Designing a nanobody against a Clostridium transporter

How can a binder cover greasy side chains, charged groups and exposed backbone all at once? This site on a Clostridium transporter, whose sequence here may be only one domain of the protein, mixes all three across its strands and loops. Burying nonpolar surface is generally favorable, but a polar group stripped of water needs a new partner.

Target sequence: MGNLISPSPISAPPNSIPSKSRGYNNIDLTGVNINGNALKGLMFKPIYMWLRDGTEFWCWISYIFSPHLGGFMWDGFRWINFEVDLRKIDVYSD

Starting nanobody (VHH): QVQLQESGGGLVQAGGSLRLSCAASGYTDPRTRFAWYRQAPGKEREFVAAISDDGDTNYADSVKGRFTISRDNAKNTVYLQMNSLKPEDTAVYYCAATVLTRSILAYYWGQGTQVTVSS

In silico complex, binder last:
């Protein structure tokens, strides 16, 4: 029996950025989705994220500890550490 | 924050060349990284090229050997030299910046410049 190892990103993200209109809205109706449960199914793979301030990036979710999630984001050359408040997320897509 | 304005787009025949510019203004951290993306009608926006603060470059396979990204830090400007253009390169080209601040890491986008390559 082999040891389980937490997945980490080893490859660059896809070249193509998903359309925002086809993404999932991060519904924050007075904190209903503040726990990030809908995002748990998208952990450990590249996903594209749009924040409410208009910024966007590829990321890789390694943990969700409400009210934050974190892991890695792509800076154009490597995956670097990041963390974001769940309330700042607008749309996400795989 | 960072503001990006692209220029240099236009109509060119296949086999021709264009040089795109992206003027960056506002607060610019020395570690800011830049990239070019493009979006053709009916397609998703796709990566073209990136340049780091140290001058390292990265290119999509479809443009390697034909496109060159560069930067002039004195002018806060990023360039994309596009040679041997093909009709498939027709798209709106967007400049992007990745900025690491004390609070967040964020991508910033310009408004885009149209490149049209006729056969």
């Amino acid at each position: 029996m082999g040891n389980l190892i937490s997945p980490s990103p080893i490859s660059a993200p896809p070249n193509s950025i998903p359309s925002k209109s086809r993404g999932y809205n991060n519904i924050d109706l007075t904190g209903v989705n503040i726990n990030g449960n809908a995002l748990k199914g998208l952990m450990f793979k590249p996903i594209y994220m749009w924040l409410r301030d208009g910024t966007e990036f590829w990321c890789w979710i390694s943990y969700i500890f409400s009210p934050h999630l974190g892991g890695f984001m792509w800076d154009g050359f490597r995956w670097i550490n990041f963390e974001v408040d769940l309330r700042k997320i607008d749309v996400y897509s795989d | 924050q960072v503001q990006l304005q692209e220029s240099g787009g236009g109509l060119v025949q296949a086999g021709g060349s264009l040089r795109l510019s992206c003027a960056a203004s506002g607060y610019t951290d020395p570690r800011t990284r830049f990239a070019w993306y493009r979006q053709a009608p009916g397609k998703e926006r796709e990566f073209v090229a990136a340049i780091s603060d140290d001058g390292d470059t990265n290119y999509a396979d479809s443009v390697k050997g034909r496109f060159t990204i560069s930067r002039d830090n004195a002018k806060n400007t990023v360039y994309l030299q596009m040679n041997s253009l093909k009709p498939e390169d027709t798209a709106v080209y967007y400049c992007a910046a990745t900025v690491l601040t004390r609070s967040i890491l964020a991508y910033y986008w310009g408004q885009g410049t149209q490149v049209t390559v006729s056969s």

Every structure and outcome here comes from prediction, and none has been measured. Residues are numbered sequentially along each chain, without an antibody numbering scheme.

At the start, the nanobody's framework meets target Asn15, Ile17 and Glu56. Among its binding loops, CDR1 contacts target Asp75, CDR2 rests on Phe77, and CDR3 lies across the strands bearing Glu56, Met73 and Ile80. Each mutant is made from and compared with the working design, the best one so far.

1. Binder Leu105, in CDR3, rests against target Met73 and Ile80. What does Leu105 to Lys do? Result: Predicted binding is reduced, and Leu105 stays. The model finds no reliable pose, probably because a charged amine suits these nonpolar neighbors poorly.

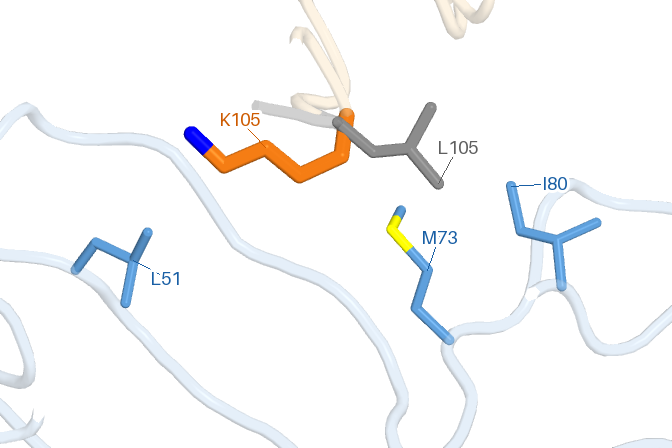
Leu105 to Lys, with the old side chain in gray, the new one in orange, and target Leu51, Met73 and Ile80 in blue. In every panel, a dashed line is a polar contact in that particular model; the discussion ignores those that don't recur across predictions.

2. Binder Asn58, in CDR2, touches target Phe77. How does Asn58 to Arg fare? Result: The mutant outperforms by a wide margin in silico and becomes the working design. Arg58 keeps the Phe77 contact and adds a hydrogen bond to the backbone of target Gly76. Its long side chain plausibly lies along the ring while presenting a donor to the loop.

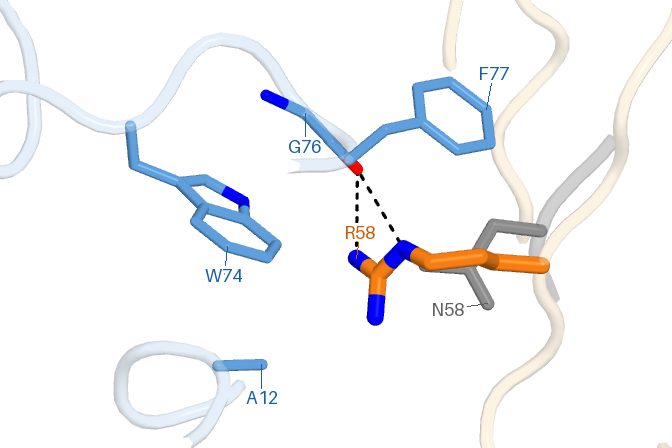
Asn58 to Arg, with target Trp74, Gly76 and Phe77.

3. Binder Arg33, in CDR1, forms a salt bridge with target Asp75, touches Phe77 and sits near Arg78. What follows from Arg33 to Ile? Result: Predicted binding is improved, and the mutation is carried forward. Ile33 lies against Asp75 and Phe77, while binder Tyr107 gains a hydrogen bond to the backbone of target Trp58. Compact packing and relief from repulsion by Arg78 may outweigh the lost salt bridge.

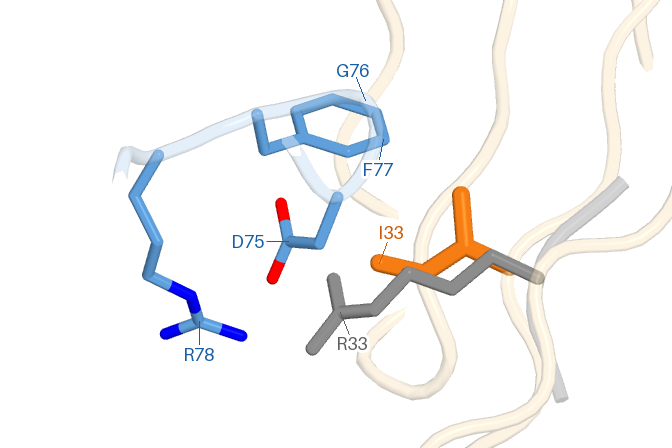
Arg33 to Ile, beside target Asp75, Phe77 and Arg78.

4. Binder Ile33 touches target Asp75 and Phe77, and binder Ser52, in CDR2, also meets Phe77. In CDR3, Tyr107 contacts target Tyr48, Glu56 and Phe57 and hydrogen-bonds to the backbone of Trp58 and Trp74. What happens with Ile33 to Val, Ser52 to Thr and Tyr107 to Arg together? Result: The mutant is far less likely to bind, by the model, and is dropped. No dependable pose emerges, so contacts cannot show which mutation is responsible.

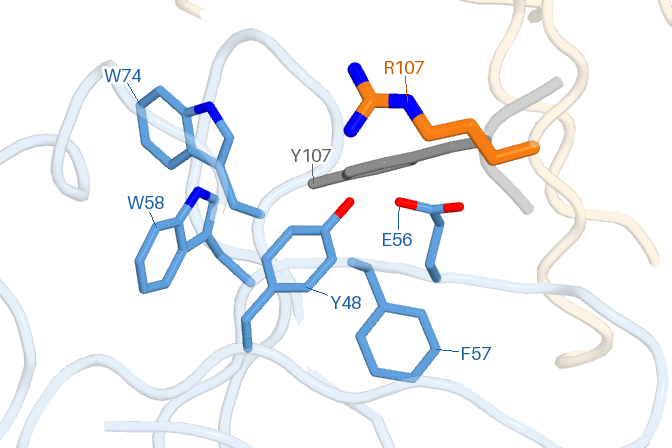
Tyr107 to Arg, among target Tyr48, Glu56, Phe57, Trp58 and Trp74.

5. Binder Pro30, in CDR1, has no steady target contact, while Ser52 and Tyr107 sit as just described. What about Pro30 to Ser, Ser52 to Asp and Tyr107 to Arg? Result: Predicted binding is essentially unchanged, and the working design stands. Asp52 still meets target Phe77, but Arg107 only grazes Thr55 and Glu56, and binder Thr98 loses contact with target Asp75. The contacts do not explain why these losses cost so little.

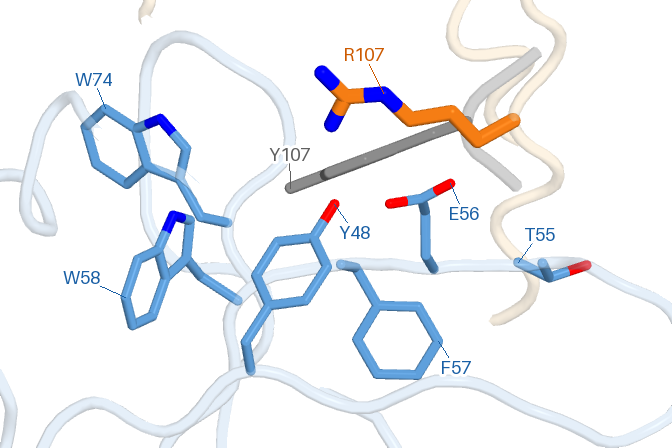
Tyr107 to Arg, with target Tyr48, Thr55, Glu56 and Trp74.

6. Binder Thr98, in CDR3, lies against target Asp75. How does Thr98 to Arg compare? Result: It performs about equally in silico and is not kept. Arg98 touches Asp75 without forming a salt bridge, and binder Tyr107 loses its contact with target Phe57 and its hydrogen bonds to Trp58 and Trp74. Simply placing opposite charges close together appears insufficient.

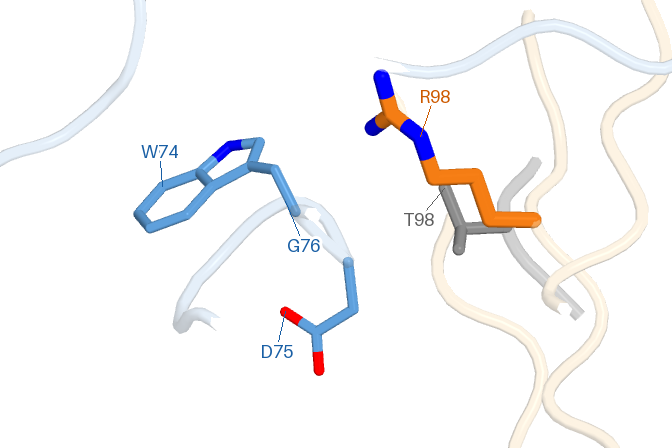
Thr98 to Arg, near target Trp74, Asp75 and Gly76.

7. Binder Ala50, Ser52 and Arg58, all in CDR2, gather around target Phe77, with Arg58 also bonded to Gly76. What comes of Ala50 to Leu, Ser52 to Asp and Arg58 to Trp? Result: The set is predicted to destabilize the complex severely and is discarded. The nanobody cannot be placed with confidence. Since Asp52 is tolerated in mutant 5, crowding by Leu50 or Trp58, or the loss of arginine, is the likelier cause.

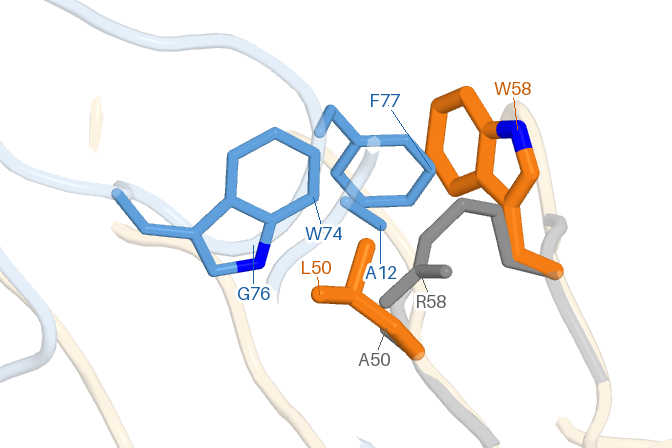
Arg58 to Trp and Ala50 to Leu, laid onto the earlier design's pose, with target Trp74, Gly76 and Phe77.

8. Binder Tyr107 spans target Tyr48, Glu56 and Phe57 and bonds to nearby backbone. What does Tyr107 to Arg do alone? Result: Predicted binding is about the same, so tyrosine stays. Arg107 merely brushes target Ile17, Tyr48 and Glu56, and binder Thr98 again parts from target Asp75. The tyrosine's contacts seem dispensable, which points to Val33, Thr52 or the combination as the trouble in mutant 4.

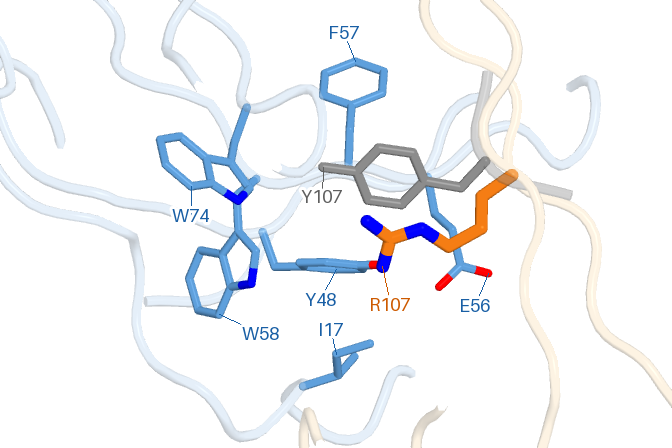
Tyr107 to Arg, with target Ile17, Tyr48, Glu56 and Phe57.

9. Binder Arg58 engages target Phe77 and the Gly76 backbone. What is the effect of Arg58 to Asp? Result: The mutation is expected to reduce affinity sharply and is rejected. No convincing pose remains. Aspartate is short, negative and lacks a side-chain donor, so it probably replaces neither interaction.

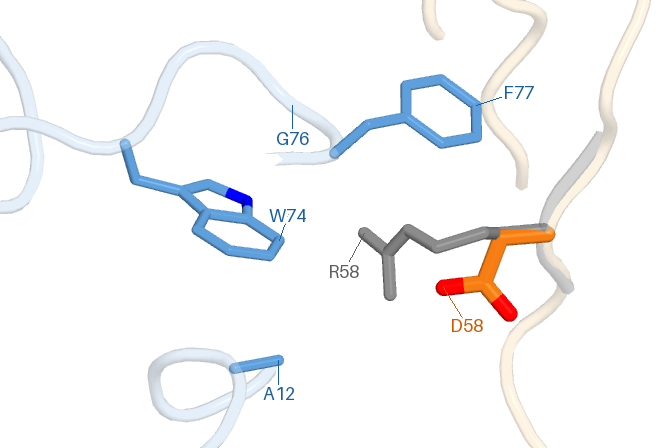
Arg58 to Asp, beside target Trp74, Gly76 and Phe77.

10. Binder Ser52 sits against the ring of target Phe77. How does Ser52 to Tyr fare? Result: The mutant underperforms badly in silico, and serine stays. The model settles on no trustworthy arrangement. With serine and aspartate both accommodated, the likely problem is too little room for a ring.

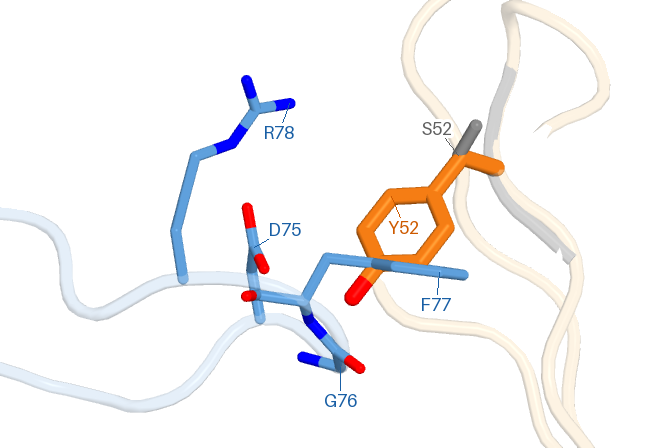
Ser52 to Tyr, superimposed on the earlier design's pose, with target Asp75, Phe77 and Arg78.

11. Binder Ile104, in CDR3, makes no lasting contact, whereas Ser52 meets target Phe77 and binder Tyr107 covers the patch around target Glu56. What follows from Ser52 to Asp, Ile104 to Leu and Tyr107 to Arg? Result: The mutant is about as likely to bind, by the model, and is not adopted. Asp52 keeps Phe77 and adds a salt bridge with target Arg78. Leu104 finds no steady partner, Arg107 skims Glu56, and binder Thr98 leaves target Asp75. The new bridge may be worth little, as is common for charges exposed to water.

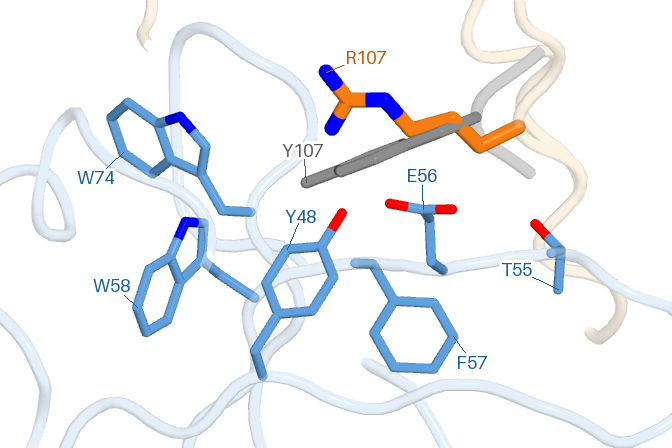
Tyr107 to Arg, near target Tyr48, Glu56, Phe57 and Trp58.

12. Starting from those same binder residues and contacts, what do Ser52 to Trp, Ile104 to Val and Tyr107 to Arg do? Result: Predicted binding is greatly reduced, and the working design stands. There is no reliable pose to inspect. Bulk at position 52 is the natural suspect given mutant 10, although tryptophan is not tested alone.

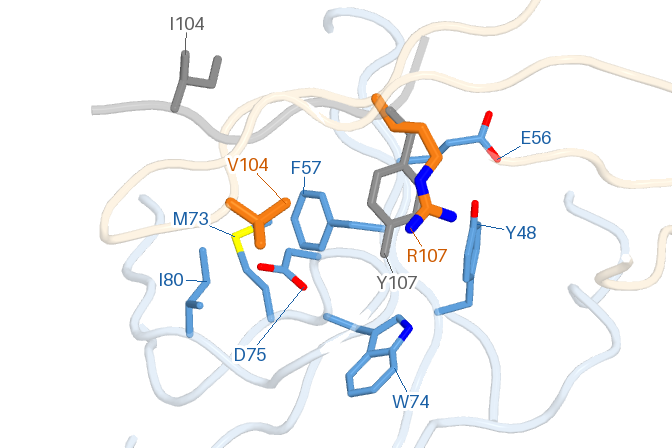
Tyr107 to Arg and Ile104 to Val, laid onto the earlier design's pose, with target Tyr48, Glu56, Met73 and Ile80.

13. Binder Arg58 lies on target Phe77 and hydrogen-bonds to Gly76. What happens with Arg58 to Met? Result: The mutation is predicted to destabilize the complex strongly, so arginine remains. Met58 keeps the ring contact but loses the hydrogen bond. Elsewhere, binder Glu44 picks up target Pro18, and binder Tyr107 loses its bond to target Trp58. A long nonpolar chain is apparently not enough without arginine's charged, hydrogen-bonding tip.

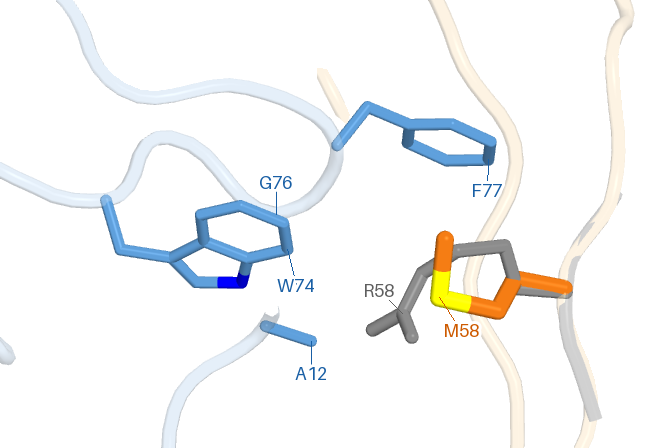
Arg58 to Met, with target Trp74, Gly76 and Phe77.

14. In the binder's CDR3, Thr98 touches target Asp75, Leu100 only grazes target Ile80, and Ile104 has no steady partner. How do Thr98 to Ile, Leu100 to Arg and Ile104 to Leu fare? Result: The set is expected to enhance affinity and becomes part of the working design. Ile98 rests on Asp75, Arg100 forms a salt bridge with it, and Leu104 settles against target Met73 and Phe82. Both charge pairing and nonpolar burial may help, but no single mutation can be credited. Leu104 lacks these contacts in mutant 11, so its fit probably depends on its neighbors.

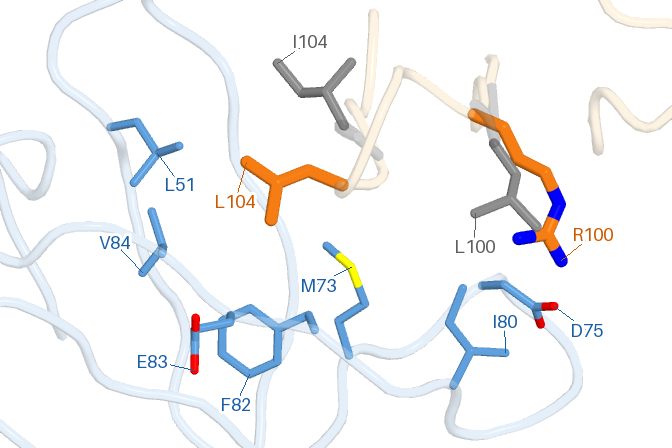
Ile104 to Leu and Leu100 to Arg, with target Met73, Asp75, Ile80 and Phe82.

15. Binder Arg58 holds target Gly76 and Phe77, and binder Leu105 touches target Met73, Asp75 and Ile80. Binder Tyr107 now adds a backbone-to-backbone hydrogen bond with target Glu56 to its earlier contacts. What comes of Arg58 to Asn, Leu105 to Ile and Tyr107 to Phe? Result: The mutant underperforms heavily in silico and is set aside. Asn58 and Ile105 keep their predecessors' contacts, including the Gly76 bond, while Phe107 retains only packing against Glu56. Mutant 2 makes the loss of arginine the leading suspect, suggesting that its length or charge matters beyond that hydrogen bond.

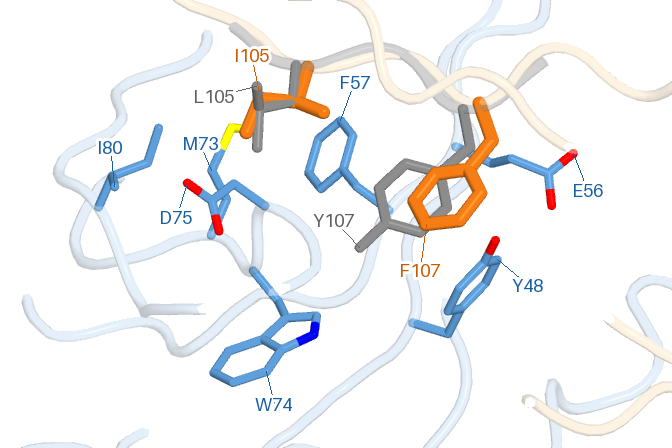
Leu105 to Ile and Tyr107 to Phe, among target Tyr48, Glu56, Met73 and Ile80.

16. Binder Tyr107 contacts target Tyr48, Glu56 and Phe57 and bonds to the backbone of Glu56, Trp58 and Trp74. What does Tyr107 to Ile do? Result: Predicted binding is roughly unchanged, and tyrosine is retained. Ile107 touches only Glu56, again suggesting that this position contributes less than its contacts imply.

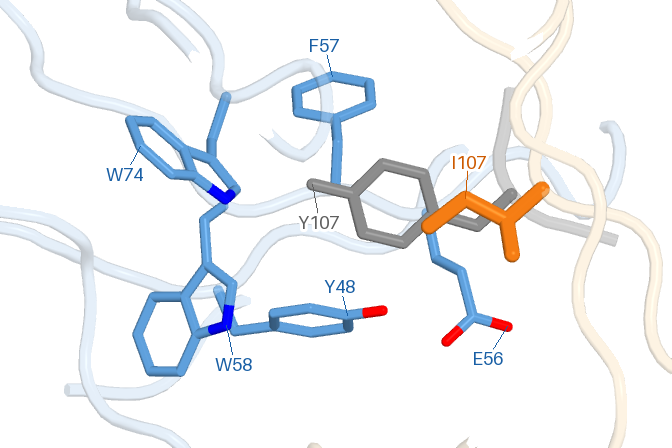
Tyr107 to Ile, with target Tyr48, Glu56, Phe57, Trp58 and Trp74.

The best design overall is mutant 14, which carries Arg33 to Ile, Asn58 to Arg, Thr98 to Ile, Leu100 to Arg and Ile104 to Leu. It far outperforms the starting nanobody in silico, though confidence in its predicted interface is only moderate.

Final sequence: QVQLQESGGGLVQAGGSLRLSCAASGYTDPRTIFAWYRQAPGKEREFVAAISDDGDTRYADSVKGRFTISRDNAKNTVYLQMNSLKPEDTAVYYCAAIVRTRSLLAYYWGQGTQVTVSS

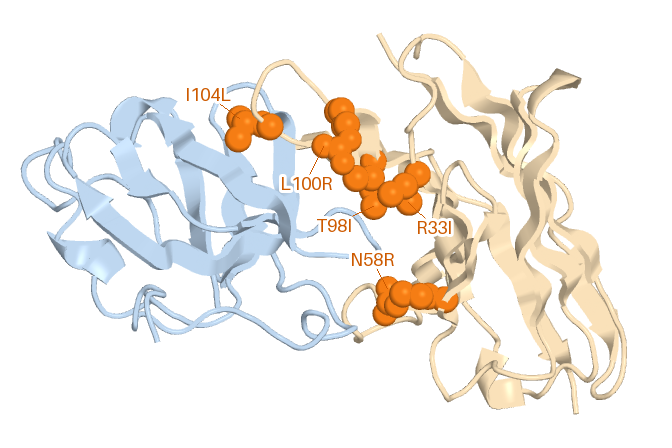
The whole final complex, with the target in pale blue, the binder in pale orange and the side chains that differ from the start as orange spheres.

The predictions favor, above all, a close fit to the target loop from Asp75 to Phe77. Binder position 58 does best with arginine, which lies on Phe77 and bonds to the Gly76 backbone. Position 33 prefers isoleucine to a positive charge near target Arg78, and position 52 suits a small residue such as serine or aspartate. In CDR3, the predictions favor Ile98, Arg100 and Leu104 as a set, engaging target Asp75, Met73 and Phe82, with nonpolar Leu105 against target Met73 and Ile80. Binder position 107 tolerates arginine or isoleucine, and the framework contacts with target Asn15 and Ile17 persist but are untested. By the model, the things to avoid in the binder are replacing Arg58, putting a large aromatic ring at position 52 and placing lysine at position 105.